A phenylalanine on a helix of the bacterial toxin RelE lay at the centre of the site, flanked by asparagines, acidic residues and a neighbouring strand. Every structure and binding effect described here was predicted by computation rather than measured.

RelE, the target: MRHCRMIKFMKTKPITVVETSVFTRRADKILGEEGRKAVIDFLANNPLAGDEIPETGGVRKVRISARGKGKSGGARVIYYYLDDDMPLFALLIYGKDEQDDMTAEQKKIVSKLAASIKGSHRRRKVK

The starting nanobody: DVQLQASGGGSVQAGGSLRLSCVASQNLPSTITRGWYRQVPGSQRERVALIIKRVANYAGSVEGRFTISRDNAKNSIYLQMNNLKPEDSAVYYCRANRGDDYWGQGTQVTVSS

Predicted structure:
């Protein structure tokens, strides 16, 4: 073990991931159940891997490649992560070949969800 | 207690390819995250690619050009870098997160225009 510079942090448990029903159905379709579970594990262990989408207050897009259903397909996961005091919310997923970015309607929906989640969390923190 | 050894860097012309390797001193299960980061002097390390189980993630600037892979029998991860550009020049560090962060010593990649 290196003697001088390592600060050893206590292990923390992975954060909880909450899936929307849309995410669950689409992820199962795109990646299969096993692939969906692998993506959930990825998000739980790497909540900051996605790039924050400007002006959404914490909605992120992460690019992933996962094998499932006999294919290694690329996908994009849209999720909300604010801090460790609340779950990470897996909001939406689409295949790389389906879309490059969210549609205007999808962005509106996920932004509304993120604002609602943030509002509920903020009220609890104030109390 | 986990040591990571990065290798495979070097100098290459733009459009060329390199393959980086990172071997761990002990078996690391696929349930932990491993990955590659890069850093140029004066900047923060930036994420290039991550792998956990069968899921890989890439920075947008390298997606389609770089591929991360793992060989559990050799305790190793790899980064195949194709169609290299001058902006890919950096020191590349491998990482394993097993409650604590473990970093390799880095390997220099230099891409000439």
């Amino acid at each position: 073990m290196r003697h001088c510079r390592m600060i050893k942090f206590m292990k923390t448990k992975p954060i909880t991931v909450v899936e929307t029903s849309v995410f669950t159905r689409r992820a199962d379709k795109i990646l299969g159940e096993e692939g969906r579970k692998a993506v959930i594990d990825f998000l739980a262990n790497n909540p900051l891997a996605g790039d924050e989408i400007p002006e959404t207050g914490g909605v992120r897009k992460v690019r992933i490649s996962a094998r499932g259903k006999g294919k290694s397909g690329g996908a994009r996961v849209i999720y909300y992560y604010l801090d460790d005091d609340m779950p990470l919310f897996a909001l939406l997923i689409y295949g790389k070949d389906e879309q490059d970015d969210m549609t205007a309607e999808q962005k509106k929906i996920v932004s509304k969800l993120a604002a609602s989640i943030k509002g509920s969390h903020r009220r609890r923190k104030v109390k | 207690d986990v040591q990571l050894q990065a290798s495979g860097g070097g100098s290459v012309q733009a459009g060329g390819s390199l393959r980086l390797s990172c071997v761990a001193s002990q078996n690391l299960p696929s349930t932990i995250t491993r990955g590659w980061y890069r850093q140029v002097p004066g900047s923060q390390r930036e994420r290039v690619a991550l792998i956990i189980k069968r899921v890989a993630n890439y920075a947008g600037s390298v997606e389609g050009r770089f591929t991360i892979s793992r060989d559990n029998a050799k305790n190793s991860i790899y980064l195949q870098m194709n169609n290299l550009k001058p902006e890919d020049s950096a020191v590349y560090y491998c990482r394993a997160n097993r409650g604590d962060d473990y970093w390799g010593q880095g390997t220099q990649v230099t891409v000439s225009s």

Numbering runs sequentially along each chain, not by an antibody scheme. Replaced residues belong to the nanobody, and their contact partners to RelE. Each design was made from, and compared with, the baseline, meaning the best sequence so far.

The first design changed Val55 to Thr, Ala56 to Tyr and Tyr58 to Asp in CDR2. Val55 had nestled among RelE's Ala38, Val39, Phe42 and Ile64, Ala56 had hydrogen-bonded to Ser65, backbone to backbone, and Tyr58 had grazed Arg63. Predicted affinity fell sharply, and no reliable pose emerged. A hydroxyl in Val55's nonpolar surroundings may have contributed.

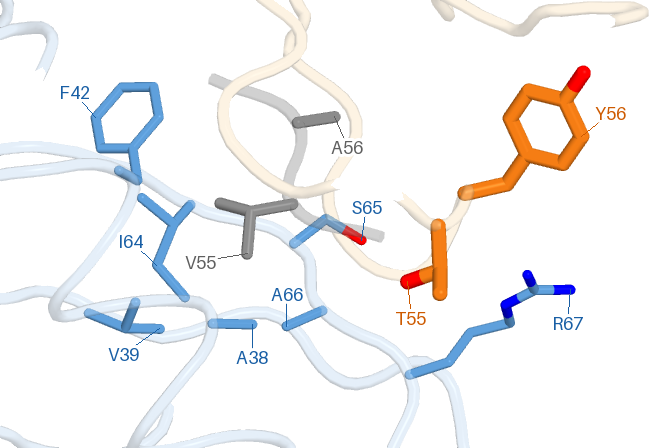
Val55 to Thr and Ala56 to Tyr, overlaid on the baseline pose near Phe42 and Ser65, with old side chains gray, new ones orange and RelE blue. Only one of the repeated predictions is pictured each time, with dashes for its possible hydrogen bonds; the description keeps to bonds found in a majority of the models.

Thr33 to Ser was next paired with Asn57 to Asp. Thr33, in CDR1, had hydrogen-bonded to RelE's Asn46, while Asn57 had rested on Phe42 and bonded to the Arg63 backbone. The predicted loss was large, with no dependable placement. Aspartate may have been costly to bury beside an aromatic ring.

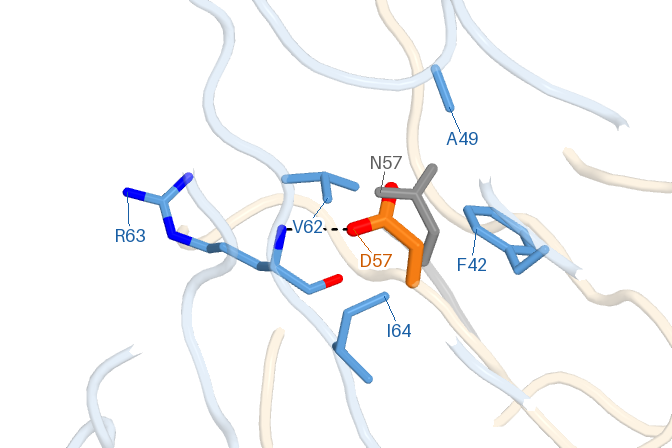
Asn57 to Asp near RelE's Phe42 and Arg63.

Another design combined Asn57 to Asp with Gly99 to Ala, at a CDR3 position that had brushed RelE's Lys11. It was much less likely to bind, by the model, and its pose was uncertain. The recurrence strengthened suspicion of the aspartate.

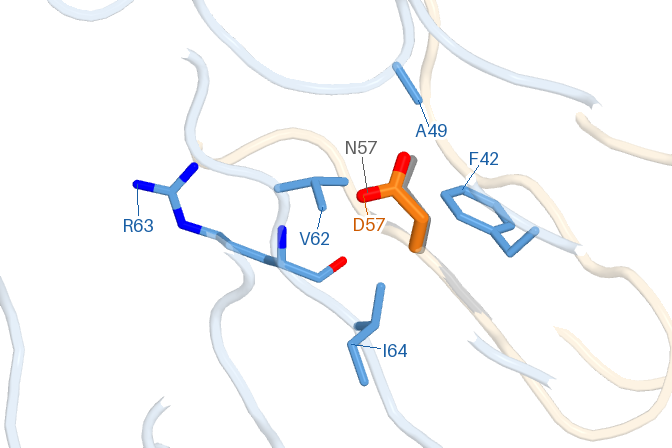
Asn57 to Asp, overlaid on the baseline pose beside RelE's Phe42.

Leu50 to Gln, Arg54 to Thr and Tyr58 to Thr followed. Leu50 had lain against RelE's Phe42 and Asn46, and Arg54 had formed a salt bridge with Glu34. Predicted binding was greatly reduced. Without a credible pose, the loss of leucine's hydrophobic contact was only one possible cause.

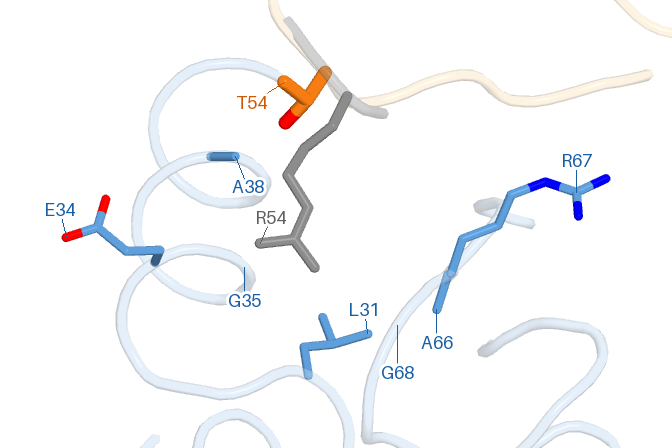
Arg54 to Thr near RelE's Glu34 and Ala38.

The fifth design made Leu50 to His and Asn57 to Met, both beside RelE's Phe42, and Lys53 to Arg, at a salt bridge with Asp41. A large predicted loss resulted, and the model could not place the nanobody with confidence. Arginine conserved the charge, so the replacements near Phe42 seemed likelier causes.

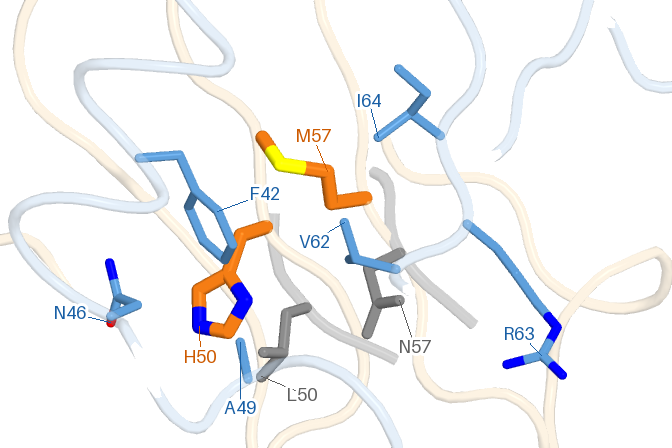
Asn57 to Met and Leu50 to His around RelE's Phe42.

Leu50 to Ala and Tyr58 to Gln altered the residues by RelE's Phe42 and Arg63, respectively. Predicted affinity dropped steeply, leaving the pose unresolved. Alanine may have been too short to cover the surface that leucine had occupied.

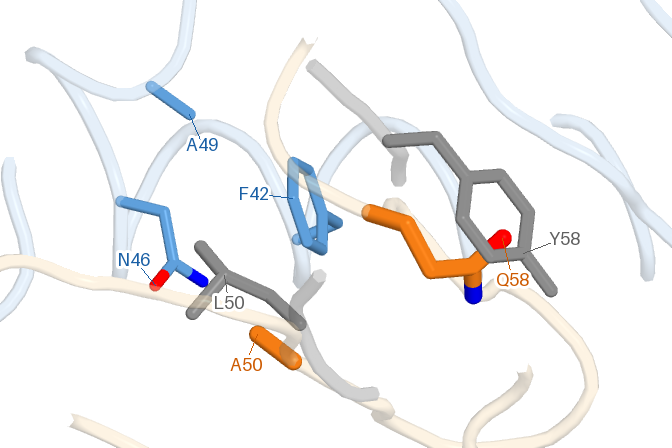
Leu50 to Ala and Tyr58 to Gln, with RelE's Phe42, Asn46 and Ala49.

Next came Ile52 to Tyr, Arg54 to Ser and Arg98 to Pro. Ile52 had touched RelE's Phe42 and Asn45, Arg54 had paired with Glu34, and Arg98 had no lasting partner. The predicted gain was large, and this design became the baseline. Tyr52 lay across Asp41, Phe42 and Asn45, hydrogen-bonding to the aspartate and asparagine, whereas Ser54 gave up the salt bridge and Pro98 made no steady contact. Tyrosine plausibly suited this partly polar helix face, though its share was not isolated.

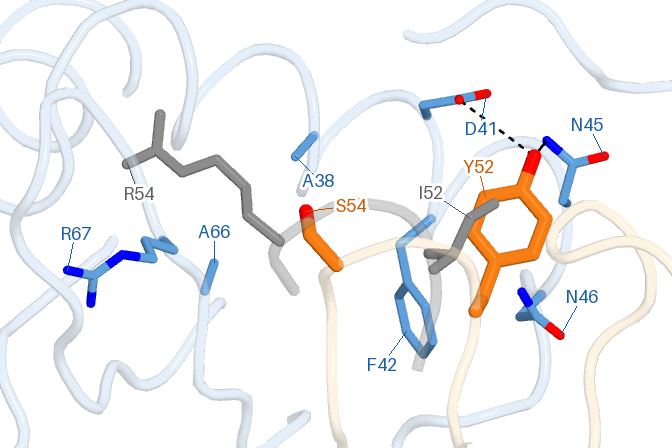
Ile52 to Tyr and Arg54 to Ser along RelE's Ala38, Asp41, Phe42 and Asn45.

Ala56 to Lys changed the backbone partner of RelE's Ser65, and Asp100 to Arg changed a nanobody residue that by then had no steady contact. Predicted binding improved, and both replacements were carried forward. Lys56 kept the backbone bond and Arg100 found no regular partner, so the contacts did not explain the gain.

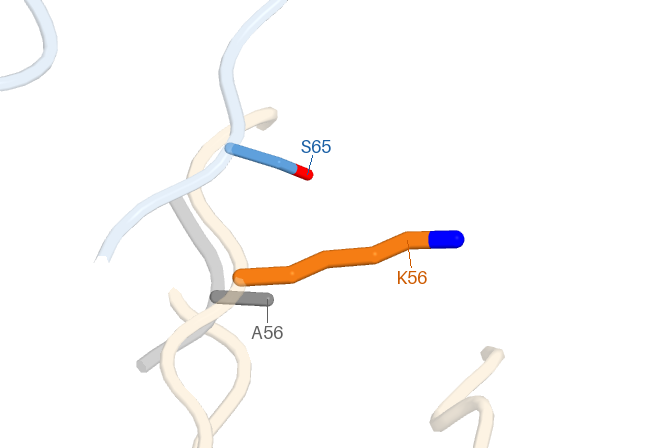
Ala56 to Lys opposite RelE's Ser65.

The ninth design introduced Asn57 to Trp, Gly99 to Glu and Arg100 to Tyr. Of the old residues, only Asn57, at RelE's Phe42 and Arg63, had made substantial contact. Predicted affinity fell heavily. Trp57 reached Phe42, Ala49 and Ile64, but the pose shifted, and framework Arg47 lost its bonds to RelE's Ala49 and Asp51. The bulky indole probably displaced the nanobody.

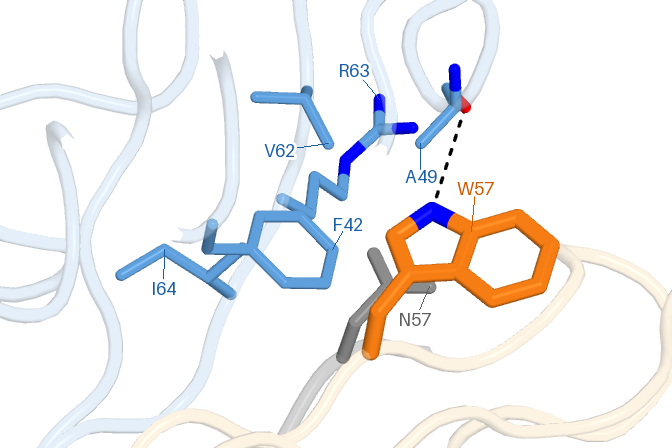
Asn57 to Trp among RelE's Phe42, Ala49 and Ile64.

Val55 to Glu, in the patch around RelE's Phe42 and Ile64, was combined with Arg100 to Leu, at an unengaged position. The model judged binding far less likely and offered no trustworthy pose. As with threonine earlier, polarity at position 55 probably conflicted with its hydrophobic neighbours.

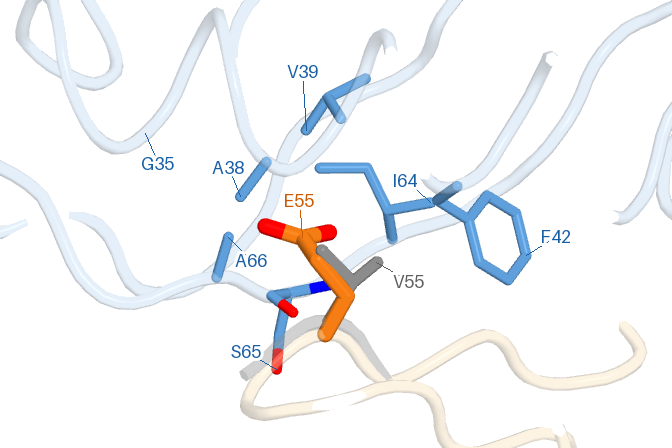
Val55 to Glu, overlaid on the baseline pose near RelE's Val39, Phe42 and Ile64.

Ser54 to Val, Asn57 to Pro and Gly99 to Phe came together. Ser54 and Gly99 had only skimmed RelE, while Asn57 had bonded to its Arg63 backbone. Predicted binding was strongly reduced. Val54 remained peripheral and Phe99 had no steady partner. Pro57 met Phe42, Val62 and Ile64 but could not donate a hydrogen bond, and may have distorted the backbone.

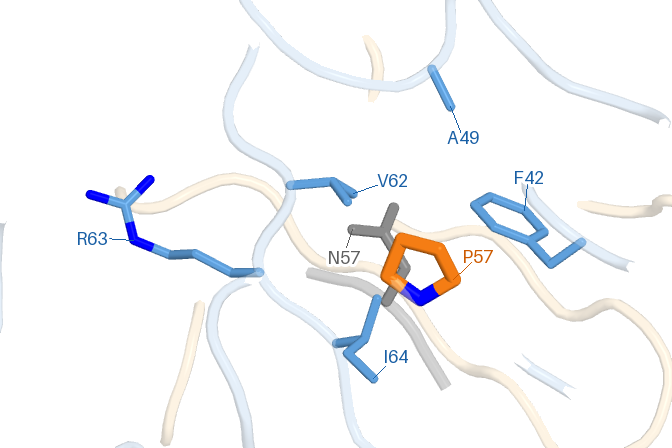
Asn57 to Pro beside RelE's Phe42, Val62 and Ile64.

Tyr52 to Ser and Asn57 to Asp replaced two neighbours of RelE's Phe42, the tyrosine having also covered Asp41 and Asn45. There was a large predicted loss. Ser52 scarcely reached Phe42, and Asp57 sat against Phe42 and Val62 without the Arg63 bond. Lost packing and buried charge could both have mattered.

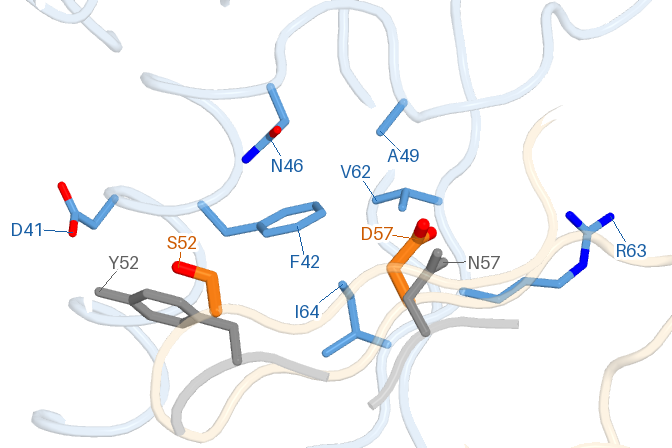
Asn57 to Asp and Tyr52 to Ser around RelE's Phe42.

Tyr52 to Phe removed the hydroxyl from the residue bonded to RelE's Asn45, alongside the peripheral replacements Gly99 to Ser and Arg100 to Glu. Predicted binding was essentially unchanged, and the baseline stood. Phe52 still covered Asp41, Phe42 and Asn45, suggesting that the hydroxyl was dispensable.

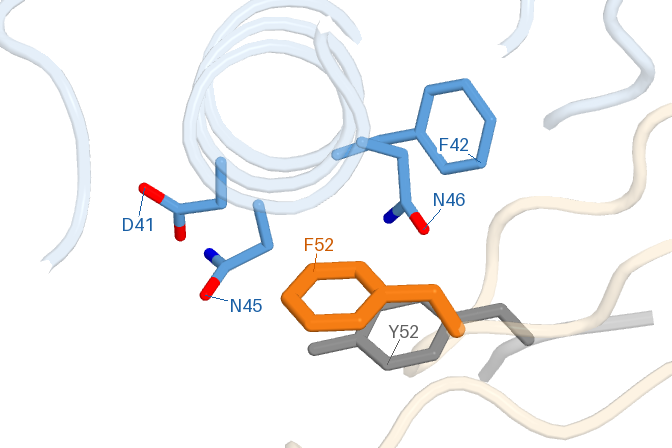
Tyr52 to Phe against RelE's Asp41, Phe42 and Asn45.

The fourteenth design took Tyr52 to Glu on the same helix face, with Ser54 to Val and Gly99 to Tyr at lightly touching positions. Predicted affinity held level, so none was retained. Glu52 hydrogen-bonded to RelE's Asn45, Asn46 and the Phe42 backbone, Val54 met Arg67, and Tyr99 lay on Phe9 and Met10. These contacts may have offset the loss of the ring and of nanobody Arg47's salt bridge.

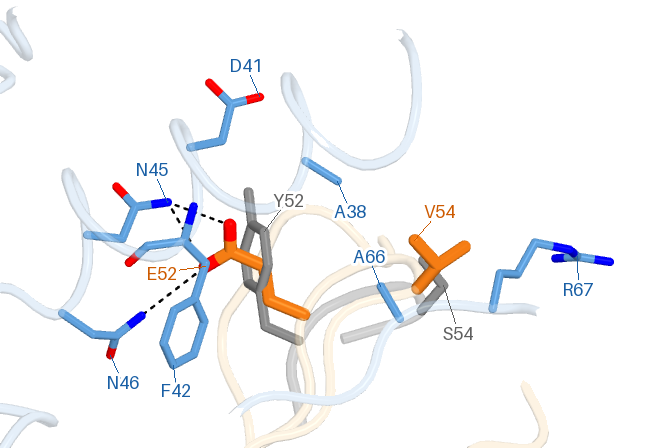
Tyr52 to Glu and Ser54 to Val near RelE's Asn45, Asn46 and Arg67.

Thr33 to Tyr, Tyr52 to Leu and Asn57 to Asp altered the partners of RelE's Asn46, Asn45 and Phe42. Binding became far less likely, by the model, with no settled pose. Asp57 had accompanied a loss each time, although the other replacements could also have contributed.

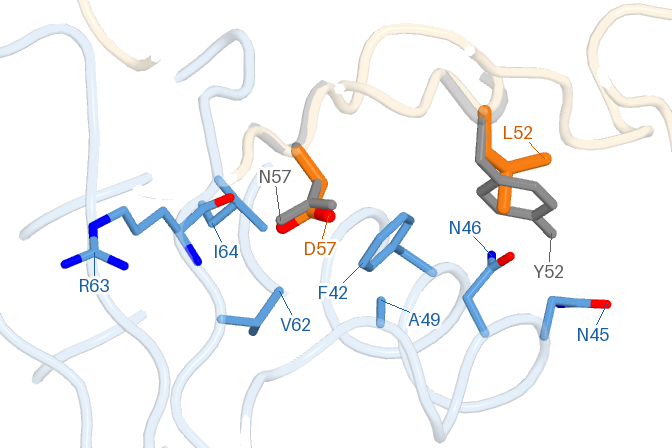
Tyr52 to Leu and Asn57 to Asp, overlaid on the baseline pose around RelE's Phe42.

Ile32 to Thr and Asn97 to Asp, both without steady contacts, accompanied Asn57 to Ala, beside RelE's Phe42 and Arg63. Predicted affinity rose, and all three entered the baseline. Ala57 kept the Phe42 contact without the Arg63 bond, and nanobody Leu50 now leaned on RelE's Ala49. A methyl group may have fitted best here, though the other two replacements could have acted indirectly.

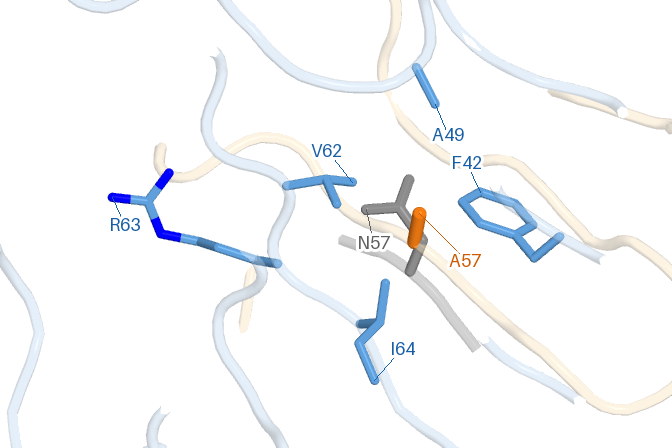
Asn57 to Ala near RelE's Phe42 and Ala49.

Thr33 to Tyr was then joined by Tyr52 to Lys and Arg100 to Phe. Thr33 had bonded to RelE's Asn46 and Tyr52 to Asp41 and Asn45, while Arg100 had grazed Ile7 and Met10. Predicted binding was sharply reduced, and no convincing pose remained. Crowding by Tyr33 would fit both designs that carried it, although each also changed position 52.

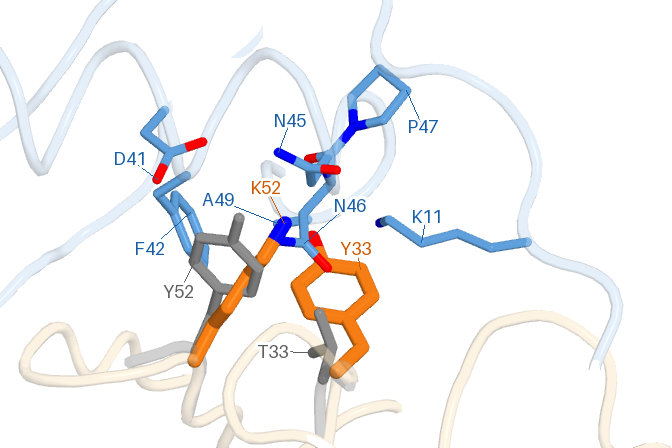
Thr33 to Tyr and Tyr52 to Lys, overlaid on the baseline pose near RelE's Asn45 and Asn46.

Ala57 to Gly and Tyr58 to Phe changed a residue resting on RelE's Phe42 and one sharing a backbone bond with Arg63. Predicted affinity fell, despite new contacts elsewhere with RelE's Met6 and Phe9. Phe58 preserved the bond, but Gly57 only brushed Phe42, pointing to lost packing or added flexibility.

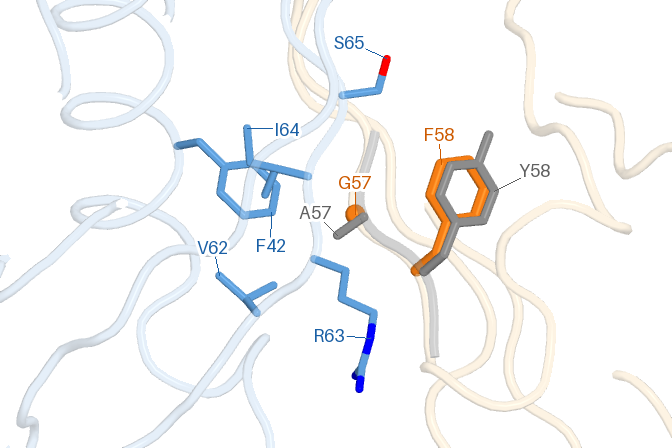
Ala57 to Gly and Tyr58 to Phe near RelE's Phe42 and Arg63.

Lys56 to Leu, opposite RelE's Ser65, was paired with Pro98 to Lys, which removed light contacts with Phe9 and Lys11. Predicted binding hardly moved, and the baseline was kept. Leu56 maintained the backbone bond and Lys98 had no steady partner, suggesting that lysine's charge at position 56 was inessential.

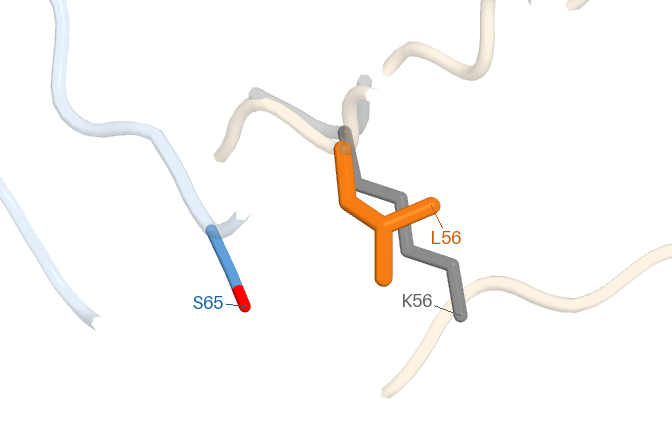
Lys56 to Leu opposite RelE's Ser65.

The sixteenth design was the best overall, with a confidently modelled interface and a large predicted gain over the start. It carried Thr32, Tyr52, Ser54, Lys56, Ala57, Asp97, Pro98 and Arg100.

Its sequence: DVQLQASGGGSVQAGGSLRLSCVASQNLPSTTTRGWYRQVPGSQRERVALIYKSVKAYAGSVEGRFTISRDNAKNSIYLQMNNLKPEDSAVYYCRADPGRDYWGQGTQVTVSS

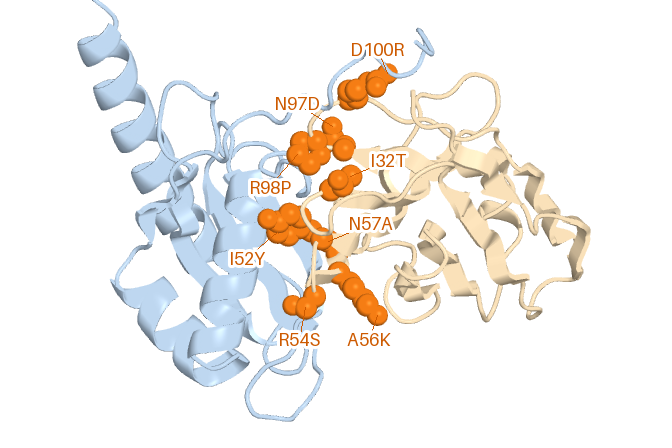
The final complex, with RelE pale blue, the nanobody pale orange and side chains that differ from the start as orange spheres.

The predictions favored a binder that enclosed RelE's Phe42 with CDR2: valine at 55, alanine at 57 and an aromatic ring at 52, where glutamate with its own hydrogen bonds was also tolerated. Leu50 beside RelE's Ala49 and Thr33 against Asn46 were best left alone. Positions 56 and 58 held RelE's Ser65 and Arg63 through the backbone and allowed some side-chain variation. Salt bridges bordered this core, from nanobody Arg47 to Asp51, Lys53 to Asp41, and Glu63 to Arg63 and Arg76, whereas CDR3 made little steady contact. Although replacements were always tested in combination, the predictions argued against polar residues at 55, shorter or polar ones at 50, tyrosine at 33, and aspartate, proline, glycine or bulky side chains at 57.